# Tuning a minibinder against molybdopterin synthase

The target is the molybdopterin synthase catalytic subunit from leotiomyceta.

Target sequence: MSTSETSSYTPDIPSEPVTKTTDTIHIELTPNDLDSLAATRFVRSPSAGATVLFIGTTRDSFNDKAVSSLSYTSYAPLAISTLYKIASNILTKHACTKIAIIHKLGECPIGEESIVIAVSAPHRKAAWLAGEEALEETKDKAEIWKLERFEGGEGVWRANRDGKVGERVDGGIAGLLGRIEVFADTNV

Starting binder: MSIEEKREIREELAKYAKALIKEFKYLVKIKAPKEDFEELDKKLNLLKKAQFRLYILARQSLAAKGGKSPELKEILALLEKEMDEVQAVVNKI

In silico complex, binder last:
């Protein structure tokens, strides 16, 4: 069963980190374990008096089911662009100094880090607000998809919980998204 | 979701992508206020969600067929191109 052709049709996981880095923004999607301290070093600056670090890790349960692992996939070129846009907007909106958003791809066993966000700013309030918004925007917009494996080896690719779209932004698009999410829920 | 249903949904999303890209060009032409671009951005991000969700379903279907479906490969190739085009507009907002 496991051949190189088979693995190319499971979630596409790059063998090397995919990054986009400027003086103030670091975006990374990586199959490697995350290094939260490196993220804090990247965002360090003489003009920043505050740094906020968020680390997301795989929990051992979801909806009262024991989770054995998570696996993450993405469409990396697009996810990098999306994350960079999020970071750029946040730097401007909150007048932050630097930001790093790093996400794990591939297997992420229980207790392992799946996402690291570091934000530096002149003062703590901007850093906290930016960190929270960066996380929420990433979860909402990034082209990163997760598979949850429960004890017993059963895996479920979970669609975005937005499958119940309550308000139309564009009725045709929202309708199509709803159809897609229904099929994902019933056919997985 | 059958391959034909995936194809039909992809085609509808492509029509919306073209319409929203045209709206972007119009807003640029008339030098529309920031609020109009923010509203367009919300529509584009909803479209991106739909495109990505379909992308994942098509990838899963292709994997289930051992990577041997010309139809799913075509759907994925077109969808990837369309997703890239939409993102290019989002990046400009």
């Amino acid at each position: 069963m496991s051949t190189s052709e088979t693995s190319s049709y499971t979630p596409d996981i790059p063998s090397e980190p995919v990054t986009k880095t400027t003086d103030t923004i670091h975006i990374e999607l990586t199959p490697n374990d995350l290094d939260s301290l490196a993220a804090t070093r990247f965002v360090r600056s003489p003009s920043a008096g505050a740094t906020v670090l968020f680390i997301g890790t795989t929990r051992d349960s979801f909806n009262d089911k024991a989770v054995s692992s998570l696996s993450y996939t993405s469409y990396a070129p697009l996810a990098i662009s999306t994350l960079y846009k999020i970071a750029s907007n946040i730097l401007t909106k909150h007048a932050c100094t630097k930001i790093a958003i790093i996400h794990k791809l591939g297997e992420c066993p229980i207790g392992e880090e799946s996402i690291v966000i570091a934000v530096s700013a002149p003062h703590r309030k901007a850093a906290w607000l930016a960190g929270e918004e960066a996380l929420e925007e990433t979860k909402d917009k990034a082209e990163i998809w997760k598979l949850e494996r429960f004890e017993g080896g059963e895996g479920v690719w979970r669609a975005n919980r937005d499958g119940k779209v309550g308000e139309r932004v564009d009725g045709g698009i929202a309708g199509l998204l709803g159809r897609i999410e229904v099929f994902a829920d019933t056919n997985v | 979701m059958s391959i034909e249903e995936k194809r039909e949904i992809r085609e509808e999303l492509a029509k919306y992508a073209k319409a929203l890209i045209k709206e972007f060009k119009y807003l640029v032409k008339i030098k529309a206020p920031k609020e109009d671009f923010e509203e367009l951005d919300k529509k584009l991000n909803l479209l991106k969600k739909a495109q990505f969700r379909l992308y994942i379903l098509a990838r899963q279907s292709l994997a289930a067929k051992g990577g041997k479906s010309p139809e799913l490969k075509e759907i994925l190739a077109l969808l990837e191109k369309e997703m890239d085009e939409v993102q290019a507009v989002v990046n400009k907002i």

All structures and binding changes here are computed, not measured, and reflect how a structure prediction model rates each variant's interface.

## The edges of the interface

Round 1 makes A63L and N91S in the binder, and predicted binding is weaker. A63 on helix 2 originally rests against target Y9, while N91 on helix 3 has a backbone hydrogen bond with target K85. The model cannot place the variant reliably, so there are no new contacts to explain the drop. Both mutations are discarded.

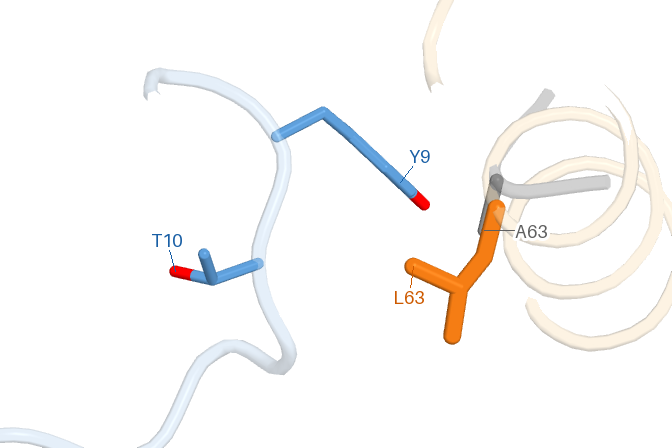
A63L beside target Y9 and T10, with the old side chain in gray, the new one in orange and target residues in blue. Here and below, any dashes link polar atoms that lie close in one sampled model; the description keeps to bonds found in a majority of the models.

Round 2 tries L62V and I93A, which the calculation strongly disfavors. L62 on helix 2 has no consistent partner on the target, and the terminal I93 only grazes target K85. Such sparse contacts don't explain the loss, and the variant's placement is uncertain. The starting design remains the running best.

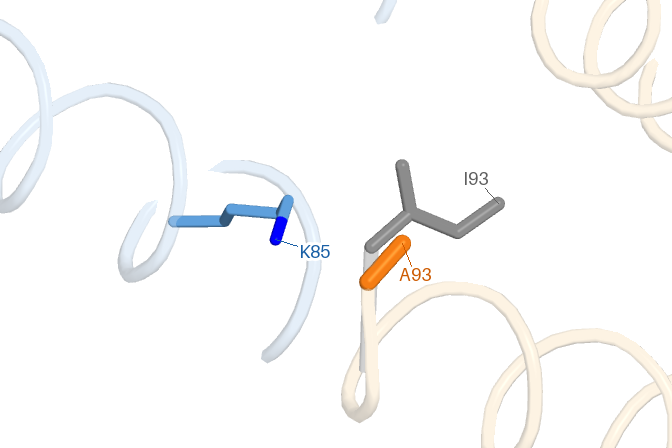
I93A next to target K85.

## Helix 2 and its neighbors

Round 3 pairs L20A with R53P, and predicted binding is about unchanged. Shortening L20 on helix 1 removes a faint contact with target I173. On helix 2, R53 lies against target L177 and forms a salt bridge with target E181, whereas proline meets target W145 instead. Binder F52 also picks up target S74. Proline usually strains a helix, so the tolerance is surprising and suggests that this salt bridge is dispensable here. Neither mutation is kept.

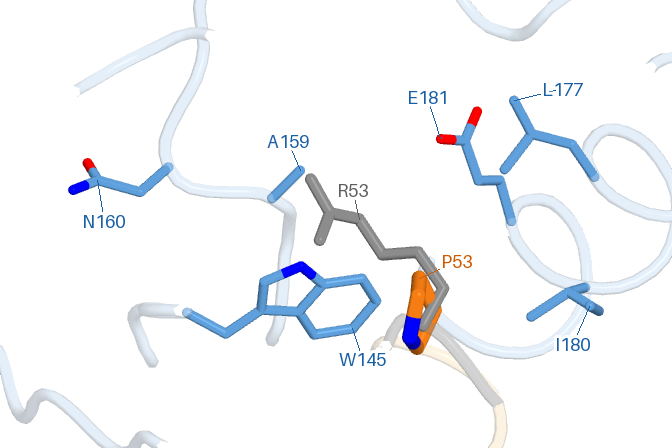
R53P among target W145, L177, I180 and E181.

Round 4 brings Q60E and D84H, and predicted binding is stronger. On helix 3, H84 preserves the aspartate's hydrogen bond to target Y75 and adds packing against that ring and target L78. On helix 2, E60 has less contact with target W157 than glutamine did. Nearby, binder R59 trades its salt bridge with target D12 for hydrogen bonds to target T73 and the S74 backbone. Histidine's ability to both pack and hydrogen bond is a plausible cause, though the two effects can't be separated. This variant becomes the running best.

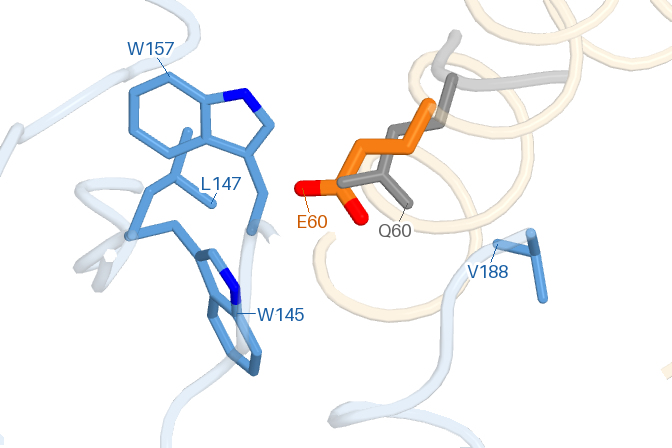
Q60E with target W145, L147, W157 and V188.

Round 5 introduces E12F and I56K, leaving the design much less likely to bind, by the model. E12 on helix 1 leans on target L176, but phenylalanine finds no lasting partner. K56 still reaches target W145, although it brings a charge to a spot that isoleucine covered with hydrocarbon. The binder shifts, and helix 1 loses contacts with target G172, R179 and I180. Either mutation could be responsible, and both are dropped.

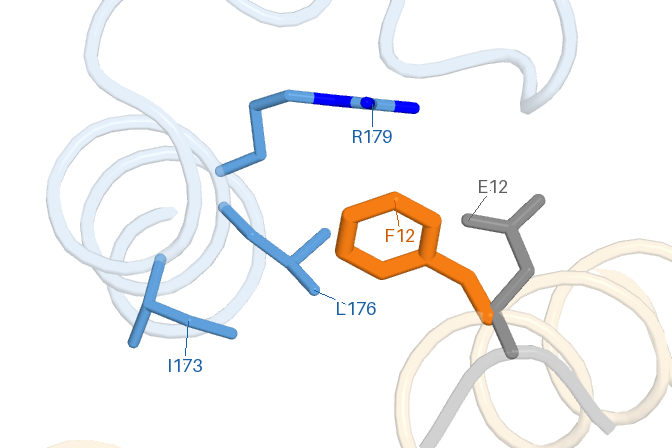
E12F near target I173, L176 and R179.

With I56H and L62I in round 6, predicted binding weakens. H56 keeps target W145 and adds W157, while I62 gives up a light touch on target Y9. Meanwhile binder R59 loses its hydrogen bonds to target T73 and S74, and binder L57 leaves target A184. A polar ring may fit this spot less well than isoleucine, disturbing its neighbors. The running best stands.

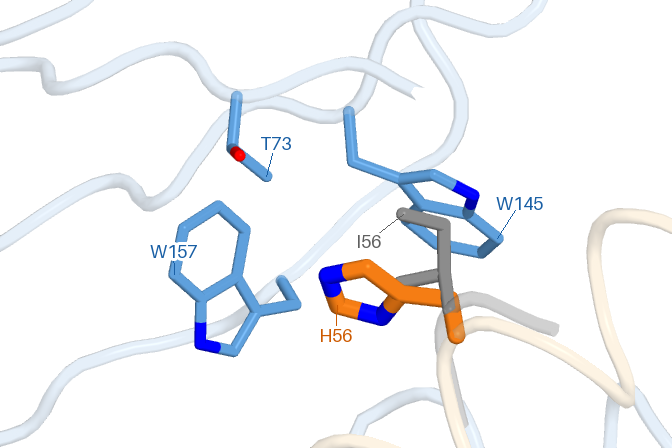
I56H alongside target T73, W145 and W157.

## The target's N-terminal loop and the Y75 region

Round 7 combines R59E and I93T, and the calculation disfavors the pair. R59 lies against target P11 and hydrogen bonds to target T73 and S74, while glutamate merely brushes target S8 and Y9. It is shorter and cannot donate hydrogen bonds as arginine does, which may account for the loss. Position 93 stays in marginal contact with target K85. Neither mutation carries forward.

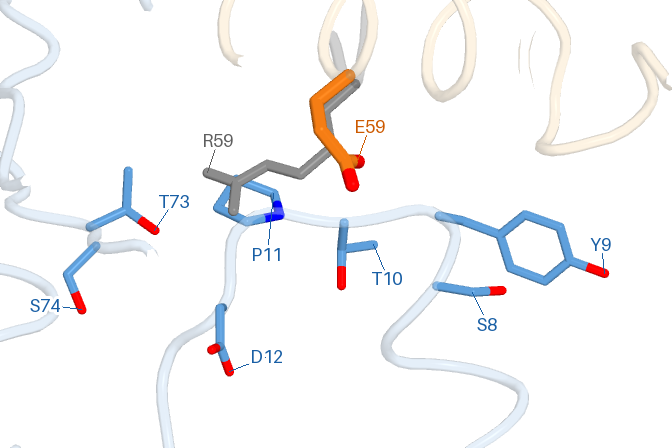
R59E with target residues S8 through D12, T73 and S74.

Round 8 tests G66I and Q87L, and predicted binding is much weaker. Q87 on helix 3 sits against target L78 and S81 and hydrogen bonds to target T82, but leucine retains only the L78 contact. G66 lies in the loop after helix 2, hardly meeting the target. Glycine allows backbone angles that isoleucine resists, so the cost could come from the loop as well as from the lost contacts. Both are set aside.

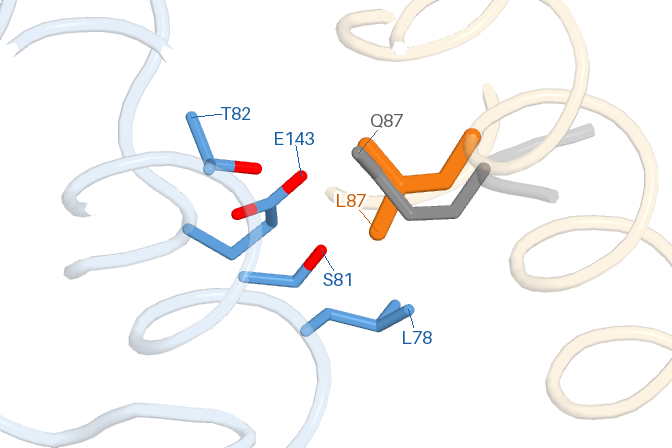
Q87L beside target L78, S81, T82 and E143.

In round 9, K43F and E80V make binding less likely, by the model. On helix 2, F43 reaches target V169, where lysine only skimmed target I173. On helix 3, valine gives up most of E80's contact with target Y75, and binder M83 loses that tyrosine too. The new hydrophobic contact apparently doesn't pay for a looser hold on Y75, and the round 4 design stays.

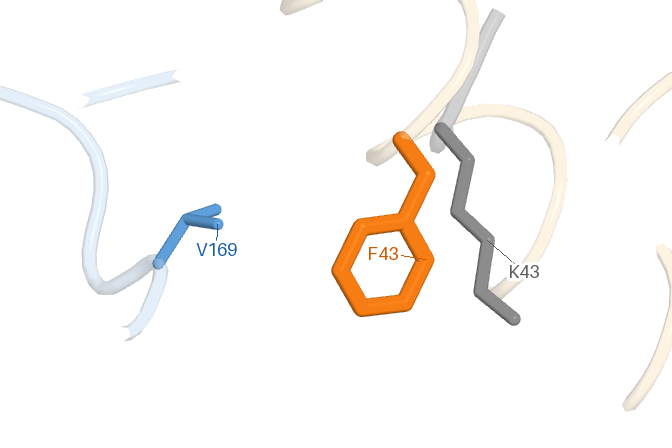
K43F next to target V169.

Round 10 makes N45Q and A63R, and the calculation favors the result. Position 45 on helix 2 contacts target K141 with either amide. R63 exchanges alanine's contact with target Y9 for packing along target T10 and P11, and binder I56 gains target T73. Arginine's reach may suit this loop, although N45Q could contribute. Binder Q87 loses its hydrogen bond to target T82, so that bond alone seems unlikely to explain round 8. Both mutations join Q60E and D84H in the running best.

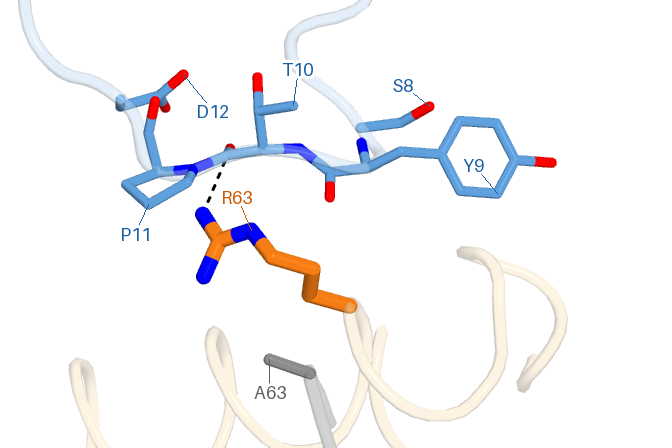
A63R along target residues S8 through D12.

## The middle of helix 2

Round 11 tries D36E and A50V, and predicted binding is weaker. Position 36 has no regular target contact either way. A50 sits against target L177, and the bulkier valine also meets target I173 and L176. However, binder K49, F52 and I56 lose their contacts with target L177, Y75 and T73, respectively. Valine may act as a wedge where alanine lets the helices sit close. The pair is dropped.

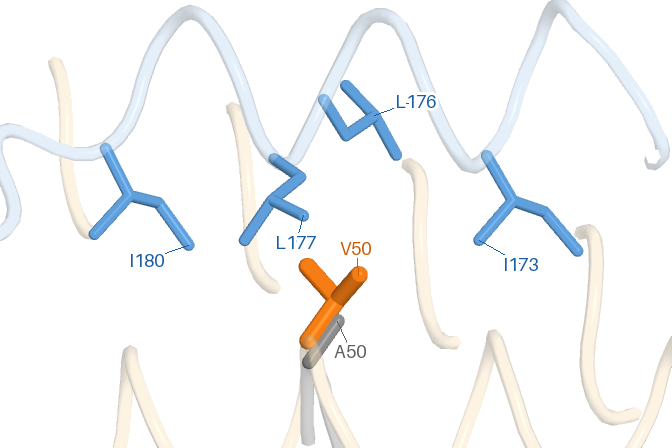
A50V facing target I173, L176, L177 and I180.

Round 12 swaps basic residues with K43R and R53K, and the model rates binding as less likely. R43 remains at the fringe of target I173. K53 keeps arginine's contact with target W145 and its salt bridge to target E181, and even adds packing on target L177. Binder I56 and R63 slip off target T73 and P11, but other contacts form, so there is no clear explanation. The running best is unchanged.

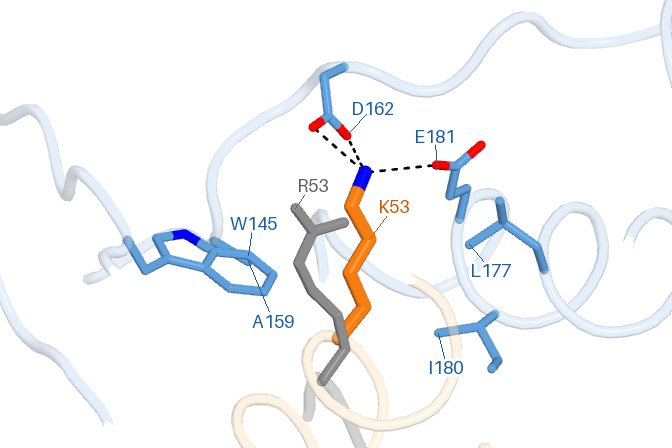
R53K among target W145, L177, I180 and E181.

Round 13 changes K48L and F52I together, and the variant is disfavored by the calculation. K48 hydrogen bonds to target T82 and pairs with the charge of target E143, neither of which leucine can do. F52 spreads across target S74, Y75 and E143 through W145, while isoleucine reaches only target L78 and E143. The salt bridges from binder K49 and R53 also disappear. Both the amine and the broad ring probably matter, though this round can't apportion the loss. K48 and F52 stay.

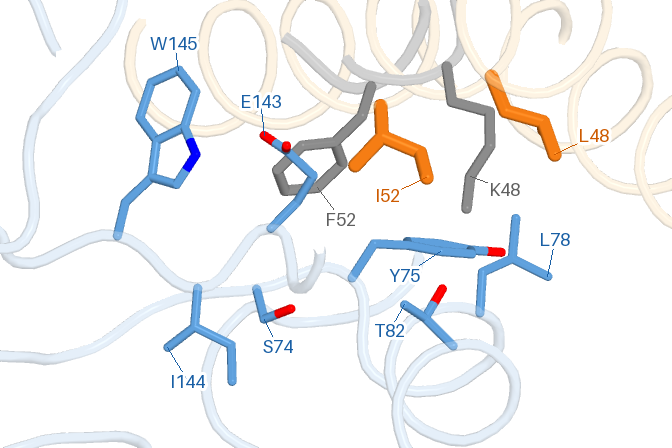
F52I and K48L with target Y75, L78, T82, E143 and W145.

## Helix 2, the following loop and helix 3

Round 14 introduces G66Y and V90I, and predicted binding falls sharply. G66 has no stable target contact in the running best, and V90 on helix 3 rests on target K85. The model finds no dependable binding arrangement for the variant. A loop that needs glycine would fit both this result and round 8, but V90I can't be excluded. Neither is retained.

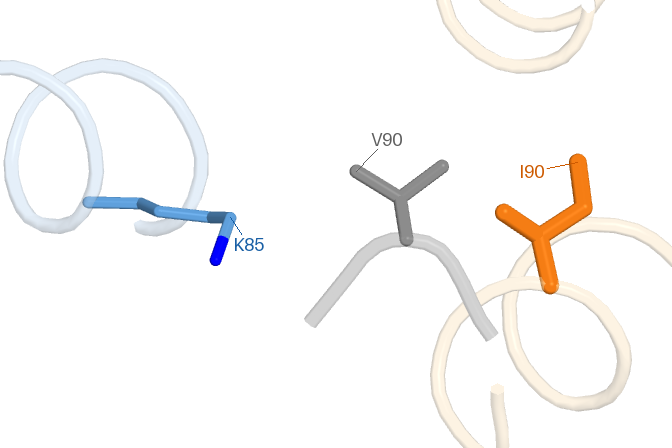
V90I near target K85, with the variant laid onto the earlier design's pose.

Round 15 pairs E60K with the reversion R63A, and the calculation strongly disfavors it. E60 has no persistent target partner, and lysine makes only glancing contacts around target W157 and the target's C-terminus. A63 returns to target Y9, giving up T10 and P11, while binder F52 loses target S74 and Y75. The charge reversal and the shorter reach could both contribute. The running best holds.

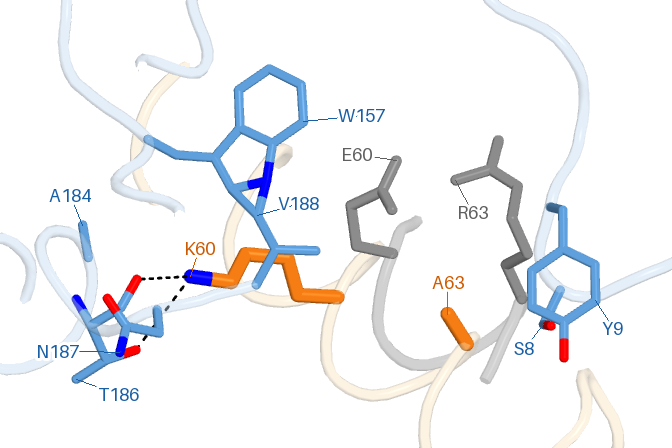
R63A and E60K with target Y9, W157, A184, T186 and V188.

With K48R and G66V in round 16, the design is far less likely to bind, by the model. R48 preserves lysine's links to target T82 and E143 and adds a hydrogen bond to the backbone of target K141. V66, like glycine, stays off the target. Elsewhere, binder K49 comes close to the like charge of target R161, and binder R63 loses target P11. Repulsion may play a part, but losing the loop glycine is again a suspect. Both mutations are rejected.

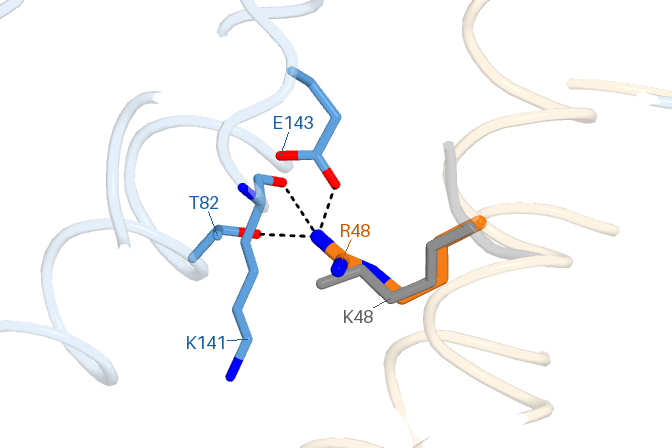
K48R beside target T82, K141 and E143.

Round 17 applies the reversions E60Q and R63A, and predicted binding is weaker. Q60 regains target W157, but A63 lets go of the target's N-terminal loop, and binder F52 again loses target S74 and Y75. This variant differs from that of round 15 only at position 60, so its milder drop indicates that the model prefers glutamine to lysine there. E60 and R63 remain.

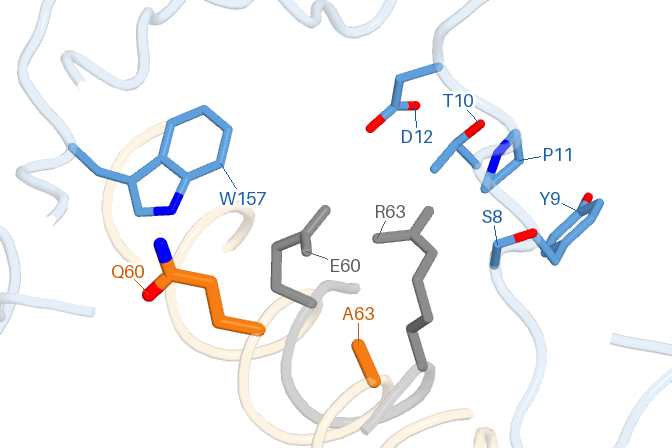
R63A and E60Q with target S8 through D12 and W157.

Round 18 makes R53E and Y55L, and predicted binding is far weaker. R53 lies against target W145 and pairs with target E181, while Y55 on helix 2 meets target Y75. The variant has no trustworthy pose, so any explanation is tentative. Since proline is tolerated at 53 in round 3, repulsion from target E181 or loss of the aromatic ring at 55 seems likelier than the missing salt bridge alone. The pair is discarded.

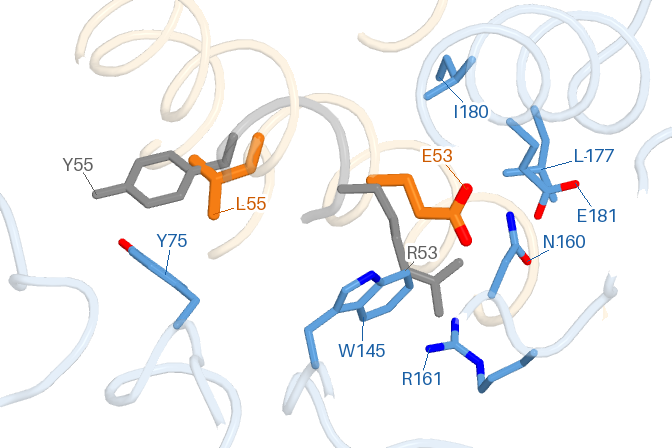
R53E and Y55L with target Y75, W145, R161, L177 and E181.

## The interface as a whole

The overall best is the round 10 design, which carries N45Q, Q60E, A63R and D84H. Its predicted binding is much stronger than that of the starting binder, and its interface is modelled with confidence.

Final binder: MSIEEKREIREELAKYAKALIKEFKYLVKIKAPKEDFEELDKKLQLLKKAQFRLYILARESLRAKGGKSPELKEILALLEKEMHEVQAVVNKI

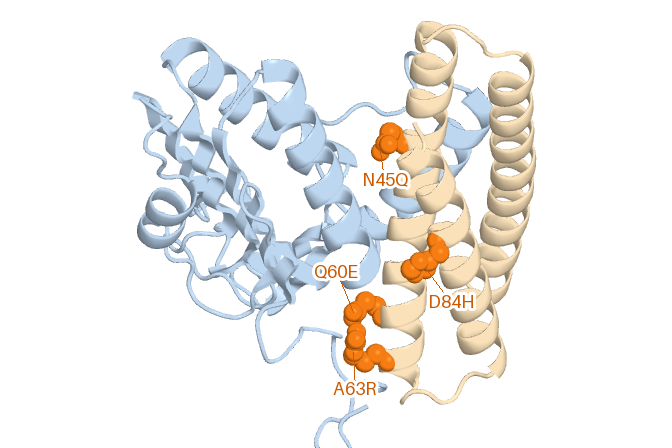
The final complex, with the target in pale blue, the binder in pale orange and side chains that differ from the start as orange spheres.

The predictions favor an interface built around binder helix 2, although paired mutations make most single-position preferences inferences. Aromatic F52 and Y55 and aliphatic I56 and L57 cover the target surface around Y75 and W145, and a small A50 sits against target L177. Basic K48, K49 and R53 meet target E143, D140 and E181, respectively. Hydrophobic I9, L13, Y16, L46 and L47 line the target helix from G172 to I180, though none of these is tested by mutation.

Around that core, the favored design has H84 both packing and hydrogen bonding at target Y75, supported by binder E80 and M83. It uses long arginines at 59 and 63 to reach the target's T73 strand and N-terminal loop, and it carries glutamate at 60.

The model disfavors variants with lysine at 60, acids at 53 or 59, polar residues at 56, extra bulk at 50, or aliphatic replacements for the rings at 52 and 55. Every variant that replaces G66 fares much worse, even though that residue hardly meets the target, so the predictions favor keeping the loop glycine too.